Fitting a nanobody to a CBS domain-containing protein

How does a binder cover greasy side chains while also satisfying the polar groups beside them? That was the problem posed by this site on a CBS domain-containing protein from Actinomadura, where a partly hydrophobic helix lay next to a loop with exposed backbone. Every statement about binding here rests on the computed assessment of predicted structures, and nothing was measured.

The target sequence was: MQARDIAIQVPTVTRDDSIAHAIQVMALGRLPGLIVVDEAQRPEVVLPGTQVLRLAVPVAYQEDPALTRTVDEAHADVFWHEIRDRKVGDCLDKHTPRPVIVRSSATLLELATVMARQRSPLVAVVDDAGLLTGAVILDRLLSALALSGPEG

The starting nanobody was: QVQLVETGGGLVQPGGSLRLSCTASGFTFDLFSMNWVRQAPGKGLEWLSRIWGLIGDTKYADSVKGRFTISRDNAKNTLYLQMNSLQPDDTAVYFCARSLTIGTSRLSGGDSWGQGTQVTVSS

Here is the predicted structure of the unmutated complex.
Amino acid sequence: MQARDIAIQVPTVTRDDSIAHAIQVMALGRLPGLIVVDEAQRPEVVLPGTQVLRLAVPVAYQEDPALTRTVDEAHADVFWHEIRDRKVGDCLDKHTPRPVIVRSSATLLELATVMARQRSPLVAVVDDAGLLTGAVILDRLLSALALSGPEG
Amino acid sequence: QVQLVETGGGLVQPGGSLRLSCTASGFTFDLFSMNWVRQAPGKGLEWLSRIWGLIGDTKYADSVKGRFTISRDNAKNTLYLQMNSLQPDDTAVYFCARSLTIGTSRLSGGDSWGQGTQVTVSS
């Protein structure tokens, strides 16, 4: 099996896209993250779902989670208020973007190695021109590995 | 394979109405933003409207705001465009397009297009 055999089609985002819509796509698609592309559909970085949470959680609570016990968490609209006007680019750290990419011919072992080393929730799959053709999520890779088990 | 098929075009008098449909297959419809785009004779492509997924905002070009309404039925994998108060300069081929990006504020061509349906507004 190769990356092309287990890849899925998912929408991508750009840095200018609404983070609120990105969250809706991740939730509806049950995706652990999204791929950020440039105008030519080349992968720039993977946006993990947990990265979005860091934007919505005040820094004080990230540094001292015990403070969350003193706040009324009944207001889900606090989360949406914090992020509704923000863009995907606002969620990306100041770190240099590092795309997690494989070619469509990548093997299961290559995929497993890349995902384990980078701790990425998904891997971008590209063609020979470097254009995005799909994504591999961990659940798909694990299912494929389980089917190819030695006792089969 | 991704397929988009537009229907509902035709000849209509000025001031009239039409409803376009686009039936989608080959992908998880709910996940993707969908667009209507048109091309008038001898003109470039003009983006008209976008609707986001299941819980979708809508956006319209100024040229059609108030006259056109985009909607979708995710259970039927169908995108709609209700066009009211049609004028001769609305004459164009109308295309349904799926966006690769969720895109919020820019005209973006889709990664997948239908064949288009002709709308002619004439006396």

In the starting model, the binder's CDR3 ran along the target loop, with L100 and I102 making backbone-to-backbone hydrogen bonds to target T12. In CDR1, F32 rested on target V10 and P11, while in CDR2, L54 met target L28 on the helix. Each candidate carried one replacement and was compared with its parent, the best design up to that point.

Next to the parent, the W52I candidate was predicted to bind the target better. In CDR2, tryptophan had only grazed target H21, whereas isoleucine packed against it. Binder I55 also reached target Q24, and binder T101 engaged target T12 and V13, although contacts with target G29 and Q41 were lost. The smaller side chain may have let CDR2 settle against the helix. This candidate became the parent.

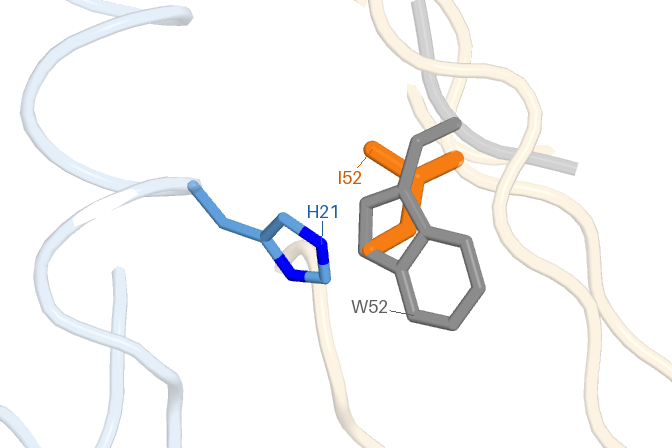
W52I beside target H21, with the old side chain in gray, the new one in orange and the target in blue. Here and below, any dashes link polar atoms that lie close in one sampled model; only those that persist from model to model count as bonds in the text.

F32V appeared strongly detrimental to predicted binding. The phenylalanine in CDR1 had covered target Q9, V10 and P11, and with valine the binder could not be placed reliably. Valine was probably too short to span the stretch that a flat ring had covered.

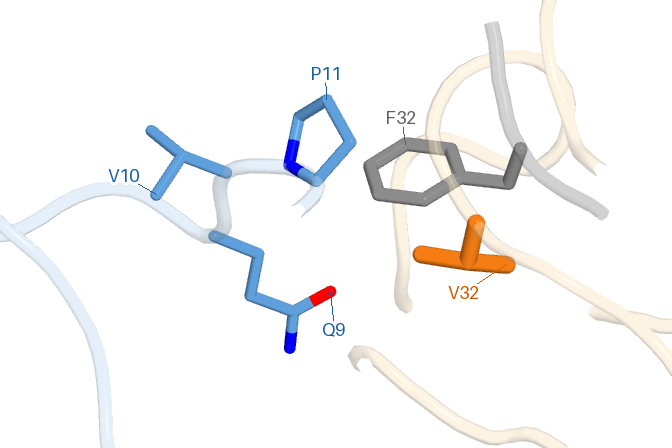
F32V with target Q9, V10 and P11.

As far as modelled binding went, L54R was highly detrimental. Leucine in CDR2 had lain against target L28, while the arginine candidate had no dependable bound arrangement. A likely reason was the cost of bringing a charge onto a hydrophobic part of the helix.

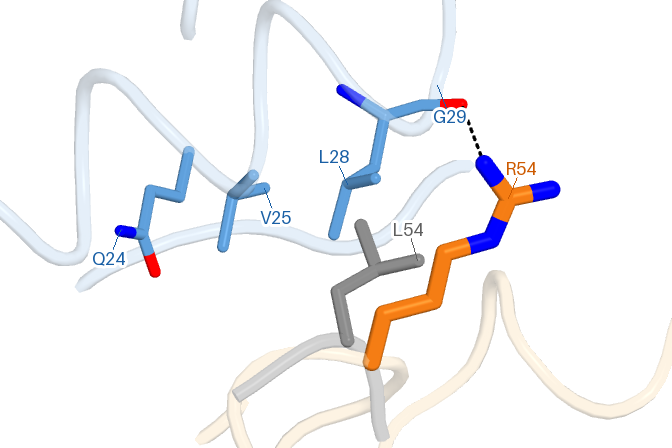
L54R with target Q24, V25, L28 and G29.

The complex with the binder bearing L54I was predicted to be looser than with the parent. Isoleucine still touched target L28, and binder L31 gained a contact with target G29, so the contacts did not explain the decline. Perhaps branching closer to the backbone fitted less comfortably. Leucine stayed.

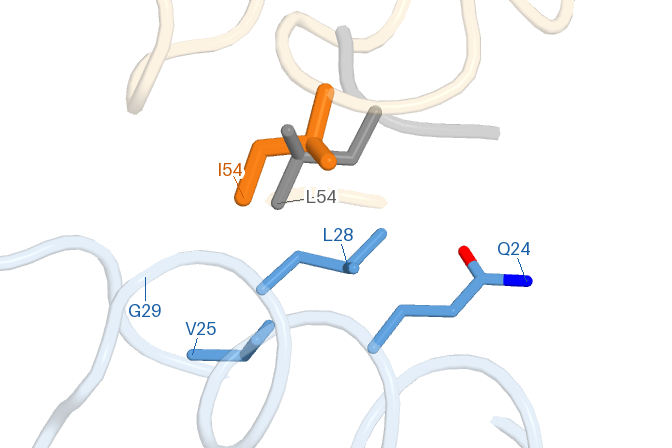
L54I with target Q24, V25, L28 and G29.

In the presence of L107I, computed binding appeared enhanced. Neither side chain at this CDR3 position touched the target consistently. Elsewhere, binder I55 gained target V25 and binder L100 regained target Q41, while binder T101 traded its hydrogen bonds and its contact with target V13 for packing on target T12. Any benefit was presumably indirect, through the shape of the loop. L107I was carried forward.

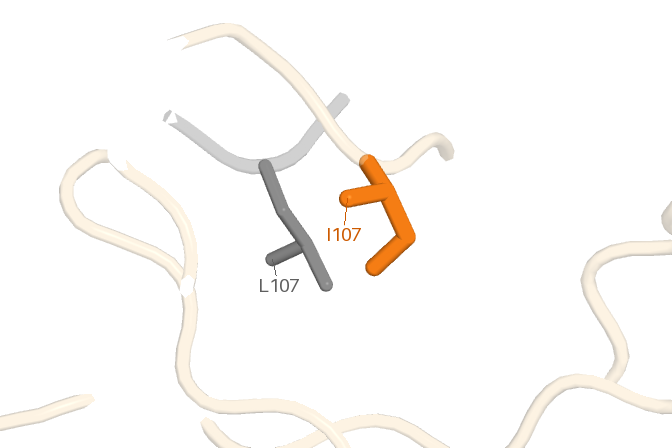
L107I, with no target residue near enough to be drawn.

Next to this new parent, the G110M candidate was predicted to bind better. Like the glycine before it, this CDR3 methionine made no lasting target contact. Binder T101 recovered its hydrogen bond to target T12 and shifted its packing to target V13, while binder L100 lost a hydrogen bond to target T12 and its contact with target Q41. These exchanges gave no clear explanation, though replacing a flexible glycine may have steadied the loop. G110M joined the parent.

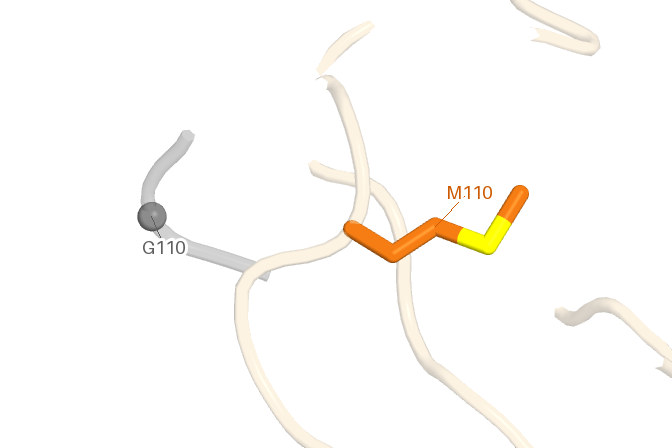
G110M, with the old binder laid onto the new pose and no target residue near enough to be drawn.

L100D appeared severely detrimental to modelled binding. This CDR3 leucine had paired its backbone with that of target T12, and with aspartate no convincing complex emerged. Aspartate has the same backbone groups, so the trouble plausibly lay in stripping water from a short, charged side chain so close to the pairing.

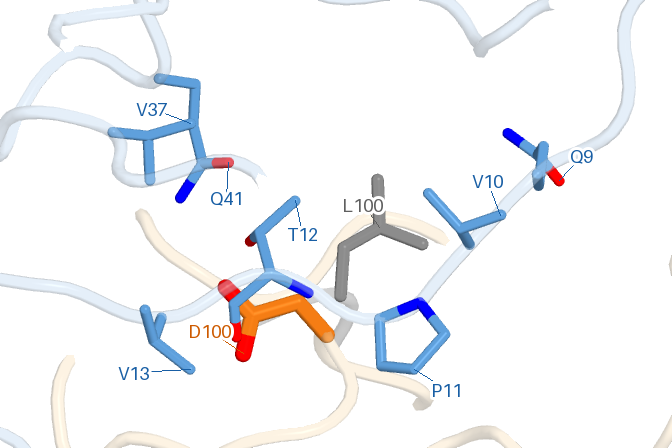
L100D laid onto the earlier design's pose, with target Q9 through V13, V37 and Q41.

As far as predicted binding went, G109L was about neutral. Glycine in CDR3 had scarcely reached target Q41, whereas leucine packed on target E39 and Q41. Binder R106 also formed a salt bridge with target D16, but among other shifts binder T101 lost its hydrogen bond to target T12. The gains and losses may have cancelled, and the parent was kept.

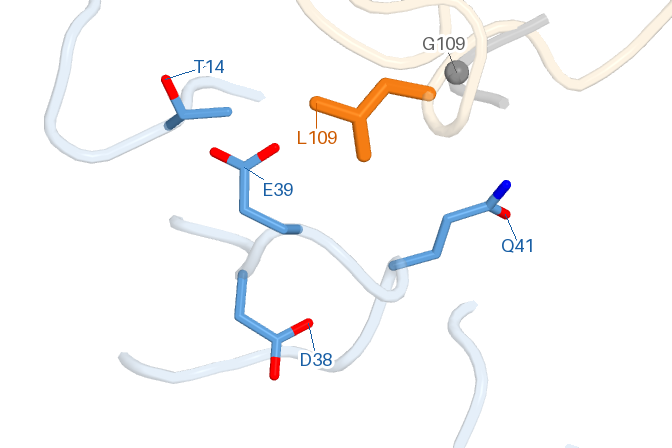
G109L with target T14, D38, E39 and Q41.

The complex bearing L31D was expected to be far looser than the parent's. Leucine in CDR1 had rested on target G29, and the aspartate candidate could not be positioned with confidence. Glycine offers no side chain to compensate a charge, so a nonpolar cover probably suited this spot better.

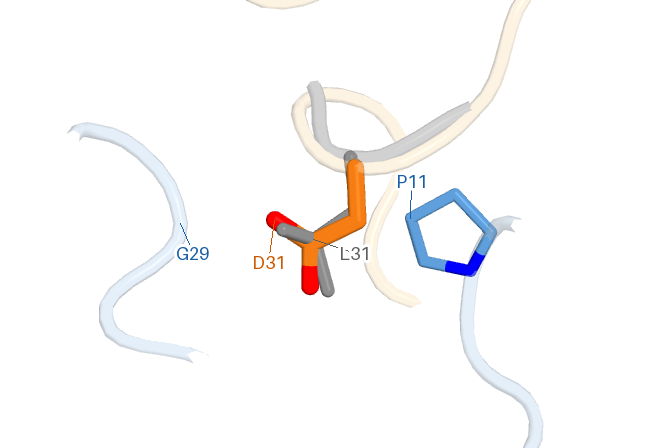
L31D laid onto the earlier design's pose, with target P11 and G29.

In the presence of R106K, computed binding appeared essentially unaffected. Arginine in CDR3 had only brushed target E39, while lysine packed against it and formed a salt bridge. Binder L31 also picked up target P11. Surface salt bridges often repay little more than the cost of displacing water, which may have applied here. The replacement was not retained.

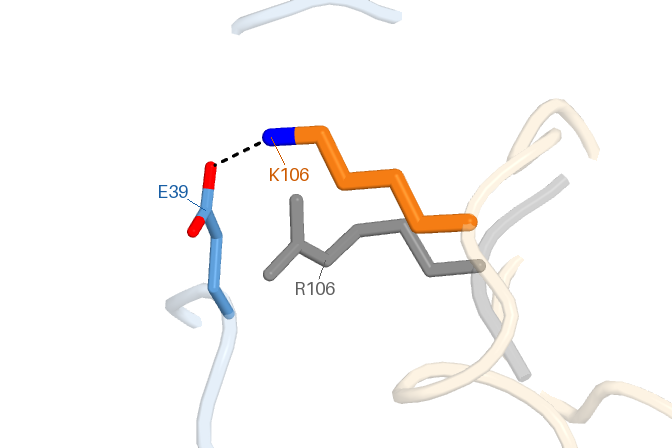
R106K with target E39.

Next to the parent, the I102V candidate was predicted to bind far worse. Isoleucine in CDR3 had bridged the target's loop and helix, touching V13, D17, H21 and V25. Valine preserved the backbone bond to target T12, but its packing shrank to target V25 alone. Losing a single carbon apparently left a central space underfilled.

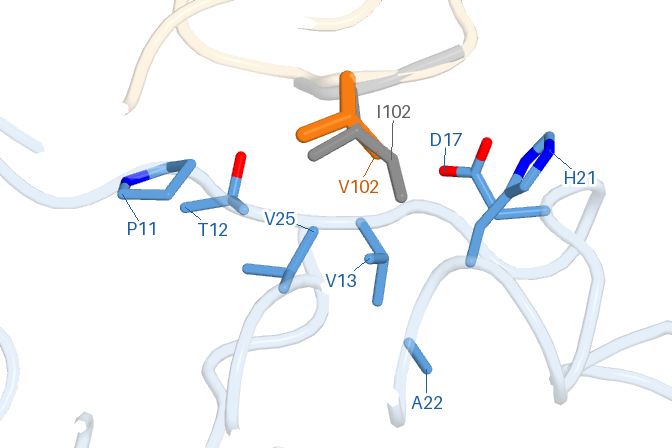
I102V with target P11, T12, V13, D17, H21, A22 and V25.

T101G appeared very detrimental to predicted binding. This CDR3 threonine had hydrogen-bonded to target T12 and Q41 and packed on target V13 and T14. Glycine kept only a glancing contact with target T12. Removing both hydroxyl and methyl probably sacrificed polar and nonpolar fit together, and may also have loosened the backbone.

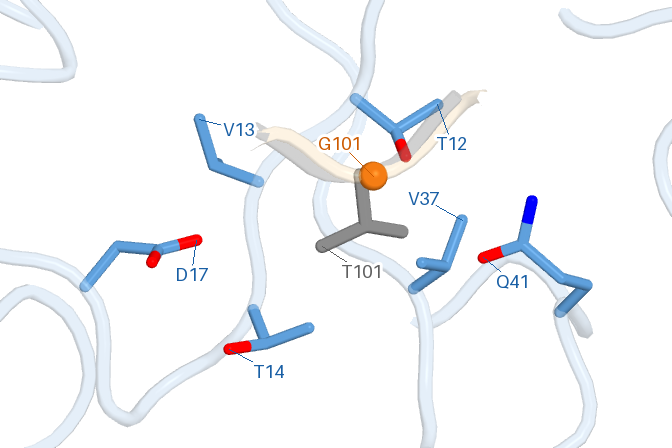
T101G with target T12, V13, T14, D17, V37 and Q41.

As far as modelled binding went, L100R was detrimental. Arginine retained leucine's backbone pairing with target T12 and added a hydrogen bond to target Q9, so the contacts alone did not account for the result. Its long chain may have held the charge farther from the pairing than aspartate could, at a smaller cost.

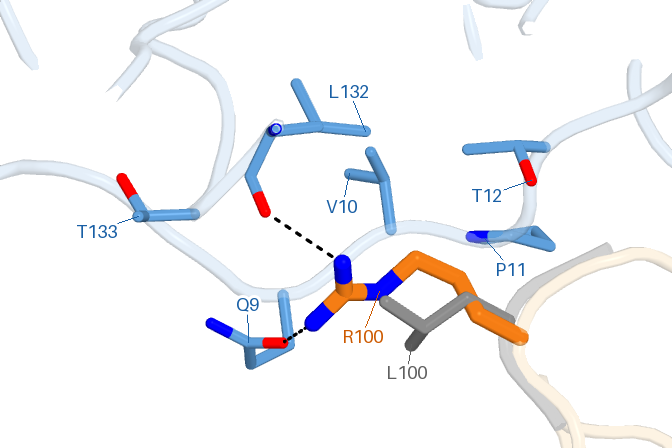
L100R with target Q9 through T12, L132 and T133.

The complex bearing L100W was predicted to be looser than the parent's. Tryptophan also kept the backbone bond to target T12, and it spread over target Q9, L132, T133 and G134. The broader contact brought no advantage, perhaps because the bulky ring was harder to accommodate than leucine.

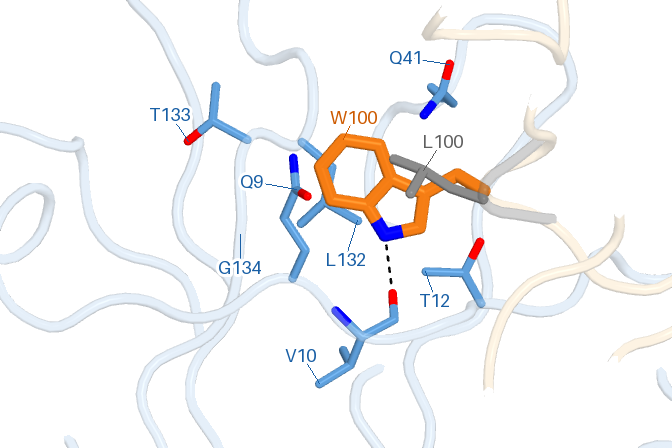
L100W with target Q9, V10, T12, Q41 and L132 through G134.

In the presence of R98E, computed binding appeared largely unaffected. Arginine in CDR3 had hydrogen-bonded to target Q9, whereas glutamate found no steady partner. Binder L100 now touched target Q9, and binder L31 touched target P11. The lost bond was evidently either minor or offset, and the parent remained unchanged.

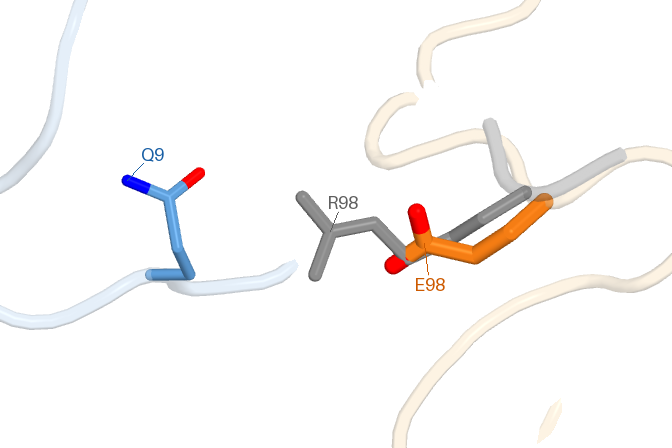
R98E with target Q9.

The best design of the series was therefore W52I/L107I/G110M. It was predicted to bind far better than the start, with moderate confidence in its modelled interface.

Its sequence was: QVQLVETGGGLVQPGGSLRLSCTASGFTFDLFSMNWVRQAPGKGLEWLSRIIGLIGDTKYADSVKGRFTISRDNAKNTLYLQMNSLQPDDTAVYFCARSLTIGTSRISGMDSWGQGTQVTVSS

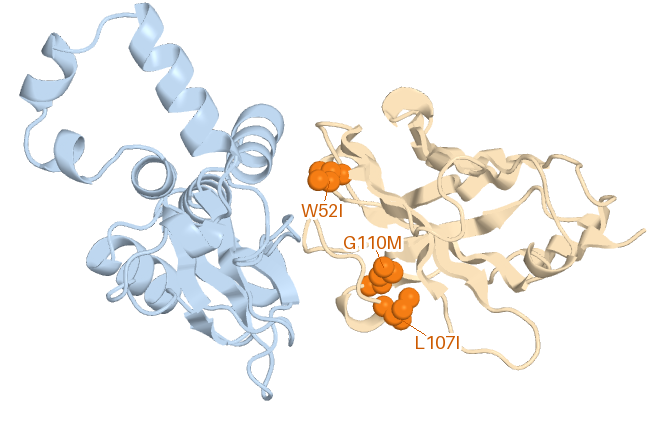
The whole final complex, with the target in pale blue, the binder in pale orange and the side chains of W52I/L107I/G110M as orange spheres.

What the predictions favored was a CDR3 paired with the backbone of target T12, with leucine at binder position 100, threonine at 101 for both hydrogen bonding and packing, and isoleucine at 102 to reach from loop to helix. Around that core, they favored nonpolar binder residues of particular shapes: leucine at 31 and 54, an aromatic ring at 32, and isoleucine over tryptophan at 52. Binder I107 and M110 seemed to help indirectly, while the replacements tried at 98, 106 and 109 mattered little. The predictions argued against placing charge at binder positions 31, 54 or 100, against shrinking 32, 101 or 102, and against adding bulk at 100 merely to touch more of the target.